Designing a minibinder against a staphylococcal ComK family protein

This site on a ComK family protein from Staphylococcus poses a mixed chemical problem: a strand edge offering backbone hydrogen bonds lies beside helices where greasy side chains sit among charged ones. A binder must cover the former without stranding the latter. All structures and binding outcomes here are computer predictions, and none comes from an assay.

Target: MTVTQPQYENILYIKSSESIGHQLVIQHLTHEQRSQMSMKQYIDQLAYQFQRDVRTQQKIASETLKVHQMIPIFLSKSLILCPLQSQRAAIQYYINVTHVIAASSHQQNTRIHFNNNLSLIVPMPLNQFVRKWKDAYLLTALM

Starting binder: SDEDERNGRRYVVLFTRPYREAARAARRAVEAARRAGTLDRAELDRLRDAARARFDELHVEPPGRGEEELVERIRRELQ

This is the structural model for those sequences.
């Protein structure tokens, strides 16, 4: 609690890339970062910066919310990463729900609006995304 | 845009004062139970379910304006 990592709390989302090298795109409020790590390696290292273990955080969140798939990862009150796809998906998205201000339908998908001028289209229906956002945001109260 | 409005695009405003206030109230209730020594699994489940129900009651669709104009208004209110 007294130890914070403010540079990581400004992450809006993490996305796997289809570009050459299959690098990650980590979108911050102010800039875009690219990484050659796998998604698992990056998120494990990120969780370590908050003195957390991903498996442990997901177990607690799953028990707290009674959800069993696409379980959010609570790292801090300002960094809650919500996966939006199965582990088998070709493109993986993790959304920091604490920077989302709105969402809109885009055909059968969702456009997520962040608290800067950015948006992101994700392959999830709007009603499902809204339920996931509400549950992940509740972790600020329950964890 | 006019096409998005004609096609019935839906949107939901999420990070608003009512949601933030509801989350804070739930947090206060959890912390109070913890201090009182009454926060067992059943109490946490009850507090979670109450907070979910509160969030579902707070679902607000904005009055009929374009998505971009509404999002911009919200951003101004948060700054």
């Amino acid at each position: 609690m007294t130890v914070t990592q403010p540079q990581y709390e400004n992450i809006l989302y993490i996305k796997s890339s289809e570009s050459i090298g299959h690098q990650l795109v980590i979108q911050h409020l102010t800039h875009e970062q690219r990484s050659q790590m796998s998604m698992k390696q990056y998120i494990d290292q990120l969780a370590y910066q908050f003195q957390r273990d991903v498996r442990t955080q997901q177990k607690i969140a799953s028990e707290t919310l009674k959800v069993h798939q696409m379980i959010p990862i609570f790292l801090s009150k300002s960094l809650i990463l919500c996966p939006l796809q199965s582990q088998r998906a070709a493109i993986q998205y993790y959304i920091n729900v604490t920077h989302v201000i709105a969402a809109s339908s885009h055909q059968q998908n969702t456009r997520i609006h962040f608290n800067n001028n950015l948006s992101l289209i994700v392959p999830m229906p709007l009603n499902q995304f809204v339920r996931k956002w509400k549950d992940a945001y509740l972790l600020t109260a329950l964890m | 845009s006019d096409e998005d409005e004609r096609n019935g695009r839906r949107y939901v405003v999420l990070f608003t004062r009512p949601y933030r206030e509801a989350a804070r109230a739930a947090r206060r209730a959890v912390e109070a139970a913890r201090r009182a020594g009454t926060l067992d699994r059943a109490e946490l489940d009850r507090l979670r379910d109450a907070a979910r129900a509160r969030f579902d009651e707070l679902h607000v669709e904005p009055p009929g304006r374009g998505e971009e104009e509404l999002v911009e208004r919200i951003r101004r209110e948060l700054q």

Each trial alters the binder and is compared with the incumbent, the best design so far.

Trial 1. With Val13Ser, Val30Thr and Glu72Lys, the predicted grip neither tightens nor loosens. Thr30 in helix 1 settles against target Leu142, which valine only grazed. Ser13 remains marginal and position 72 makes no lasting contact, so little is at stake. The incumbent stays.

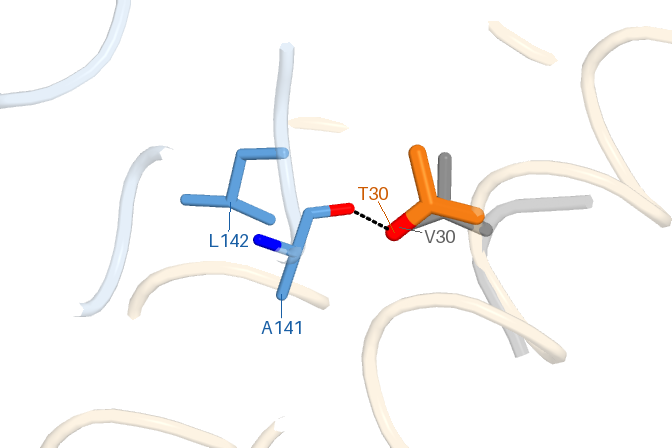
Val30Thr beside target Ala141 and Leu142, with the old side chain gray, the new one orange and target residues blue. These views use one predicted model apiece and draw its polar contacts as dashes; the text counts only contacts that most of the models share.

Trial 2. With Ala23Leu, binding is expected to stay about level. Leucine in helix 1 rests on target Tyr137 just as alanine does, so the extra bulk apparently buys little. Ala23 stays.

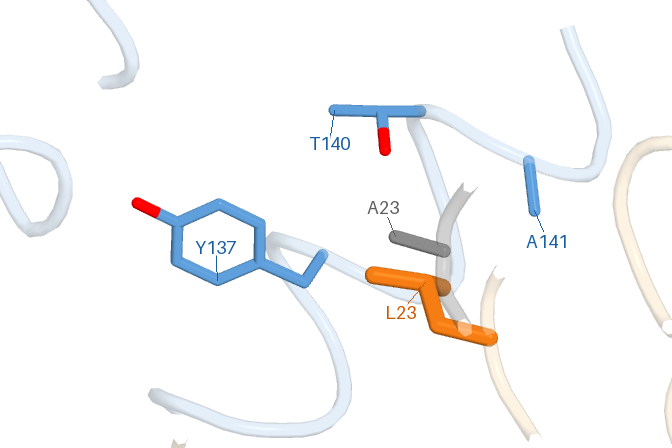
Ala23Leu with target Tyr137, Thr140 and Ala141.

Trial 3. Introducing Asn7Gly improves predicted binding. Neither residue at this loop position holds the target, but the neighboring strand slips by one residue: backbone bonds to target Ser105 and Ala103 pass from binder Arg10 and Val12 to Tyr11 and Val13. Glycine's flexibility may permit a better register. This becomes the incumbent.

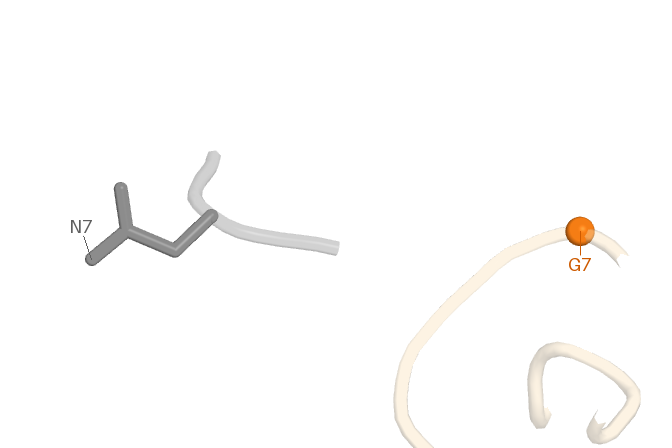
Asn7Gly, with the old binder overlaid on the new pose and no target residue near enough to draw.

Trial 4. The Arg52Tyr, Phe55Val variant is predicted to associate far less readily. In helix 2, Arg52 bonds to the target's Leu65 backbone and pairs with Asp135, while Phe55 covers Lys134, Tyr137 and Leu138. Tyrosine cannot supply the charge, valine loses touch, and the pose shifts. Either loss could be responsible; both changes are dropped.

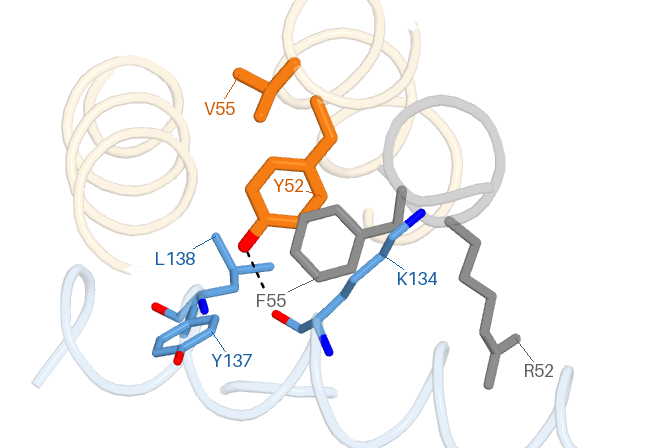
Arg52Tyr and Phe55Val with target Lys134, Tyr137 and Leu138, old binder overlaid on the new pose.

Trial 5. Ala23Tyr with His59Asp loosens the modelled grip. Locally both look attractive: Tyr23 adds a hydrogen bond to target Thr140, and loop residue Asp59 forms a salt bridge with Lys134, where histidine simply leaned. However, binder Phe15 leaves target Val100, Ala102 and Ala103, which may outweigh those gains. Neither change is kept.

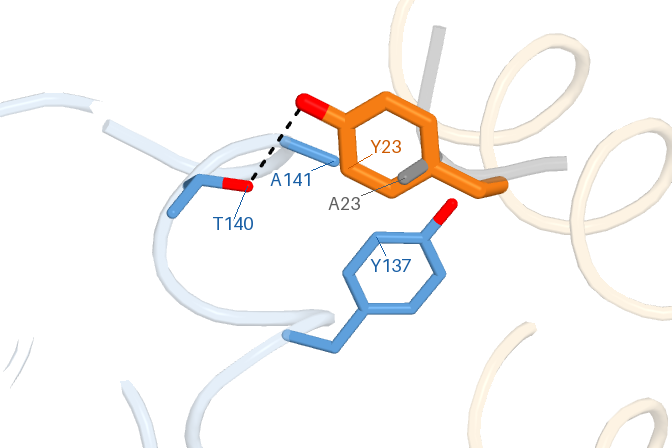
Ala23Tyr with target Tyr137, Thr140 and Ala141.

Trial 6. With Arg10Lys, Arg27Tyr and Arg41Tyr, binding is expected to fall sharply. The tyrosines remove positive charges near target Lys77 and Lys66, and Tyr27 reaches Leu138 and Leu142; Lys10 stays peripheral. Yet the pose shifts, pulling binder Ala23 off target Tyr137 and binder Arg48 off Leu65. Relieving repulsion apparently cannot compensate, and the set is dropped.

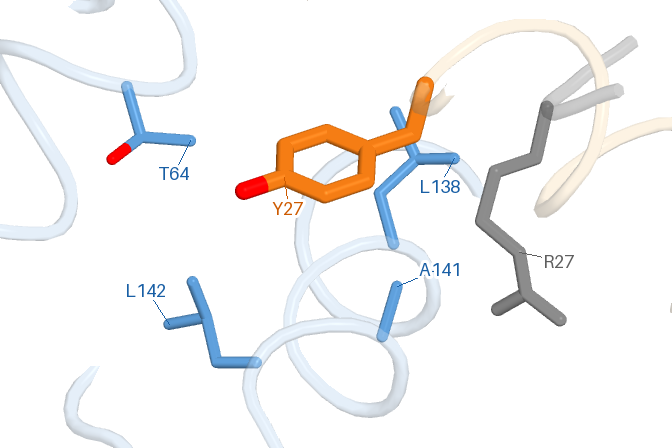
Arg27Tyr with target Thr64, Leu138, Ala141 and Leu142, old binder overlaid on the new pose.

Trial 7. Arg10Leu, Arg20Ala and Ile74Phe leave predicted binding essentially unchanged. Leu10 stays marginal, Ala20 still meets target Tyr137, and position 74 in helix 3 trades target His113 for Ile101. The pose moves, with gains and losses along the strand that seem to cancel. The incumbent stands.

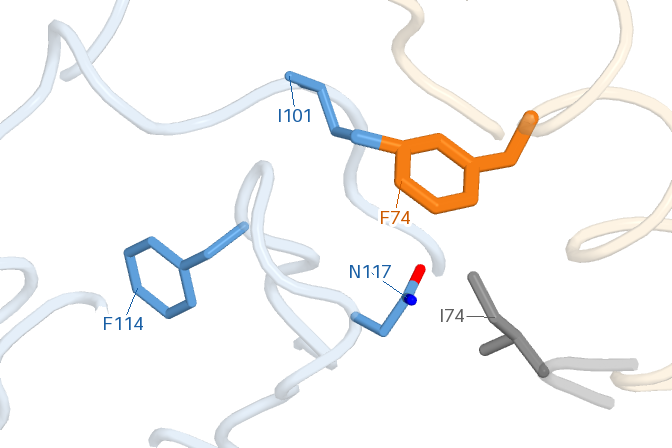
Ile74Phe with target Ile101, Phe114 and Asn117, old binder overlaid on the new pose.

Trial 8. The Tyr19Phe, Val60Thr, Ile74Ala variant is predicted to associate more readily. Phe19 in helix 1 keeps the ring against target Trp133 and Lys134, so the hydroxyl seems dispensable. Thr60 makes no stable contact, and Ala74 gives up target His113. Meanwhile, binder Arg20 and Glu67 gain hydrogen bonds to the target's Val100 backbone and Ser104. Credit cannot be divided, and all three changes carry forward.

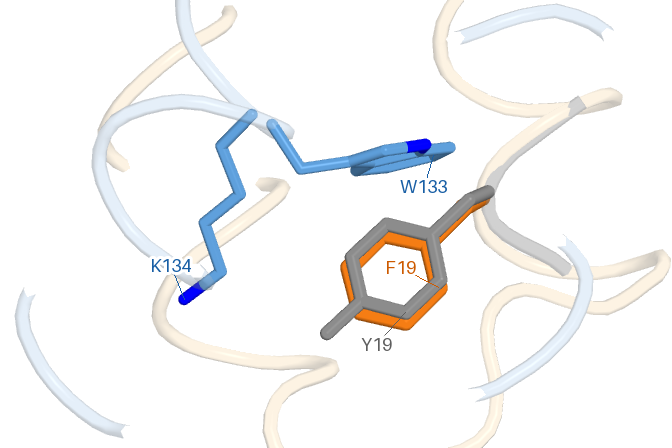
Tyr19Phe with target Trp133 and Lys134.

Trial 9. With Val12Phe, Phe19Ile and Arg75Leu, the predicted grip loosens greatly. Phe12 reaches target Leu126 and Val130, but binder Tyr11 loses its bonds to Ser105. Ile19 swaps target Lys134 for Tyr137. Leu75 in helix 3 still meets Ile101 but cannot reproduce arginine's hydrogen bonds to Asn117 and the Phe114 backbone. Any of these could hurt, and none is kept.

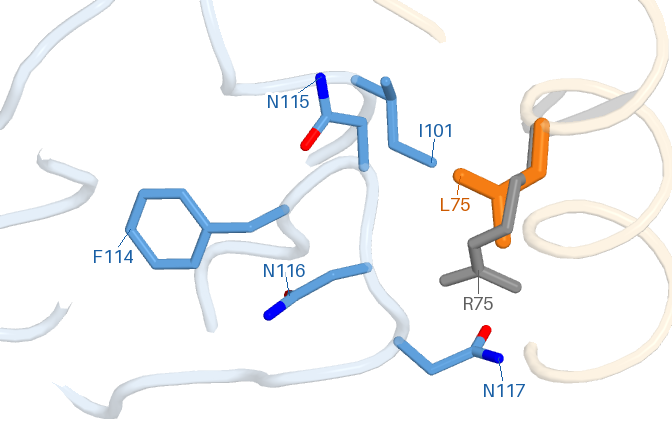
Arg75Leu with target Ile101, Phe114, Asn115, Asn116 and Asn117.

Trial 10. With Val13Ile, Phe19Leu and Leu44Pro, binding is expected to drop steeply. Ile13 preserves the strand pairing and adds target Leu126, but Leu19 only brushes Trp133 and leaves Lys134. Pro44 loses a faint contact with Leu142 and probably distorts helix 2. The lost ring and the proline are both suspects; the incumbent stays.

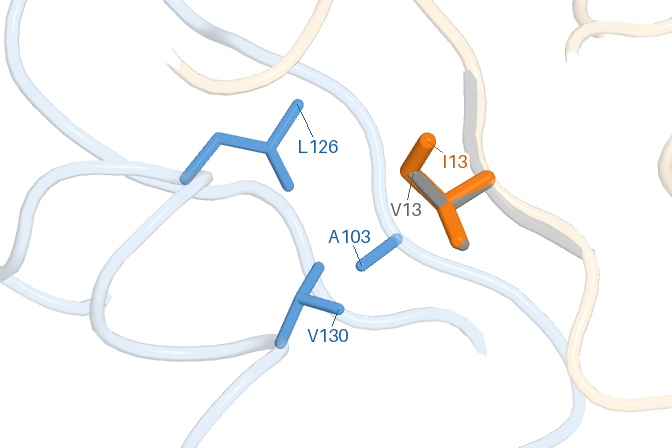
Val13Ile with target Ala103, Leu126 and Val130.

Trial 11. Pro18Glu with Arg41Ser greatly weakens predicted binding. Position 18 contacts nothing steadily, though proline may help start helix 1. Serine in helix 2 loses arginine's hydrogen bond to the target's Glu63 backbone. The strand also slips, with binder Arg10 reclaiming target Ser105 from Tyr11, which may contribute. Both changes are discarded.

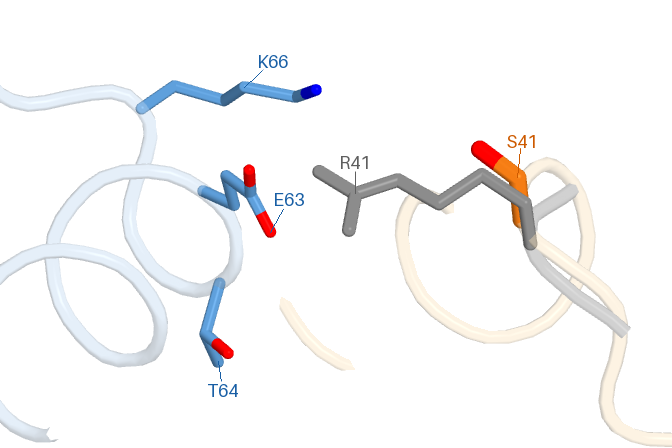
Arg41Ser with target Glu63, Thr64 and Lys66.

Trial 12. The Glu5Ser, Ala23Gly variant is predicted to associate about as readily as the incumbent. Loop position 5 stays off the target, and Gly23 relinquishes target Tyr137, suggesting that alanine's contact is minor. Neither change is adopted.

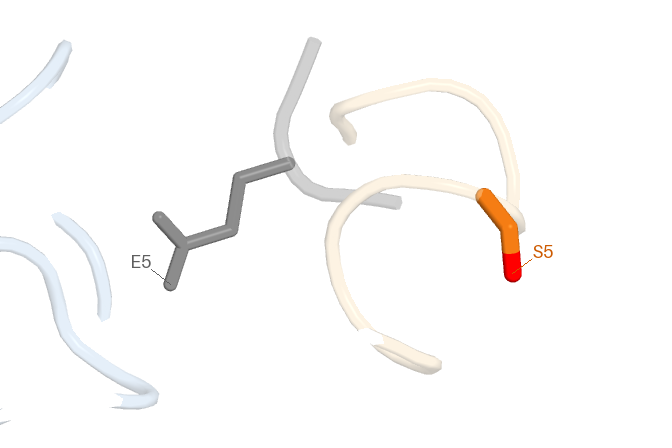
Glu5Ser, with the old binder overlaid on the new pose and no target residue near enough to draw.

Trial 13. Ala51Gly with Pro62Tyr tightens the modelled grip. Gly51 in helix 2 retreats from target Leu138, and loop position 62 has no lasting contact before or after. Elsewhere, binder Tyr11 gains target Leu126 and binder Ala74 gains Ile101. The changed residues' own contacts do not explain the improvement. Both carry forward.

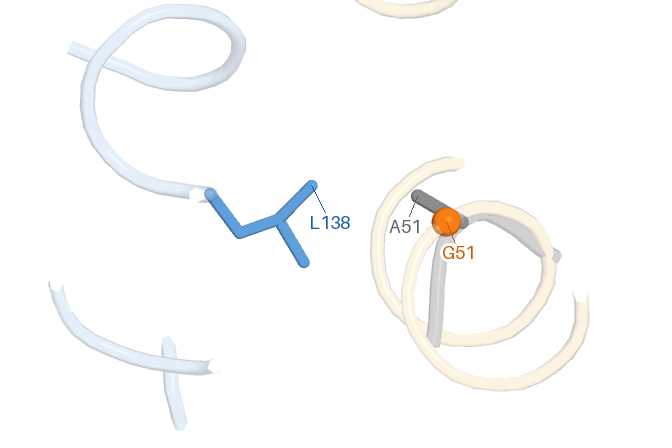
Ala51Gly with target Leu138.

Trial 14. With Arg48Ala, binding is expected to stay roughly level. This helix 2 position loses target Leu65 and a hydrogen bond to the Thr64 backbone, but keeps Leu142. Binder Arg52 takes over the Leu65 contact, perhaps compensating. Arg48 stays.

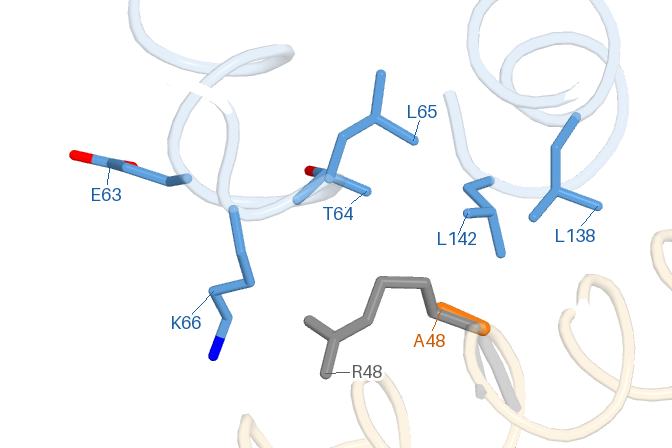
Arg48Ala with target Glu63, Thr64, Leu65, Lys66, Leu138 and Leu142.

Trial 15. Arg10His, Asp56Tyr and Val71Ser weaken predicted binding severely. His10 gains a backbone bond to target Ser105, and Ser71 in helix 3 replaces nonpolar contact with a hydrogen bond to His113. Tyr56 in helix 2 forfeits the salt bridge to target Lys134, a plausible but unisolated cause. The set is dropped.

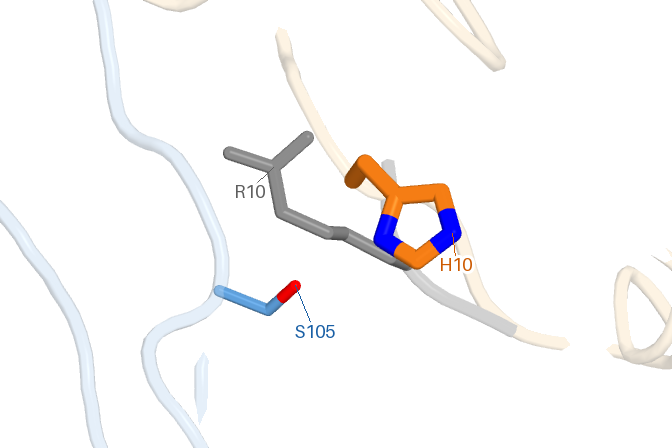
Arg10His with target Ser105.

Trial 16. The Arg20His variant is predicted to associate about as readily as the incumbent. Histidine in helix 1 keeps target Tyr137 but loses arginine's bonds to the Thr98 and Val100 backbones, so those appear expendable. Arg20 stays.

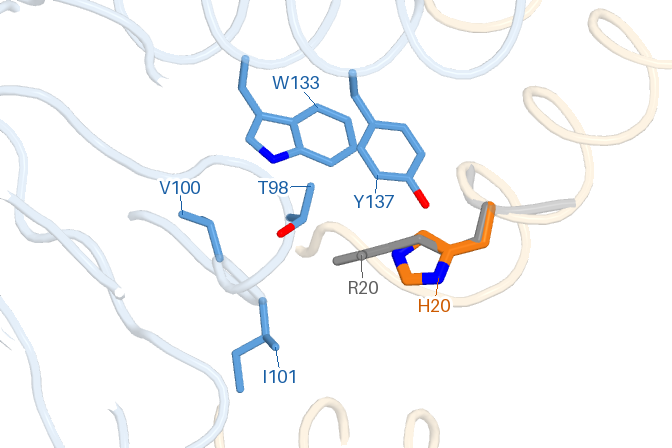
Arg20His with target Thr98, Val100, Ile101, Trp133 and Tyr137.

The best design comes from trial 13 and carries Asn7Gly, Tyr19Phe, Ala51Gly, Val60Thr, Pro62Tyr and Ile74Ala. It is predicted to bind far better than the start, with a confidently modelled interface.

Final binder: SDEDERGGRRYVVLFTRPFREAARAARRAVEAARRAGTLDRAELDRLRDAGRARFDELHTEYPGRGEEELVERARRELQ

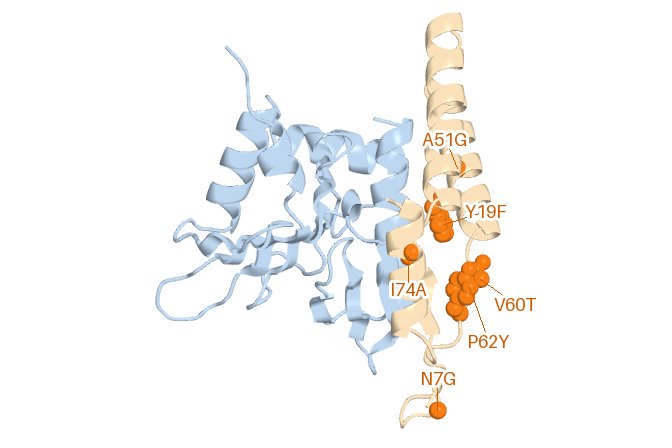
The final complex, with the target pale blue, the binder pale orange and side chains that differ from the start as orange spheres.

The predictions favor a binder strand that pairs Tyr11, Val13 and Phe15 with target Ser105, Ala103 and Ile101, supported by a flexible glycine at position 7. They favor aromatic rings over the hydrophobic surface: binder Phe15 among target Val100, Phe129, Val130 and Trp133, Phe19 on Trp133 and Lys134, and Phe55 on Lys134 and Leu138. Around these, they favor complementary polar groups: binder Arg41 for target Glu63, Arg52 for Asp135, Asp56 for Lys134, and Arg75 for the loop around Asn116. Most of these side-chain preferences rest on combined changes or modelled contacts alone.

Binder positions 20 and 48 tolerate losing arginine, and position 23 accepts glycine through leucine. The predictions argue against shrinking the aromatic anchors, removing the charge pairs, putting proline inside helix 2, or chasing new local contacts that unseat Phe15 or the strand register.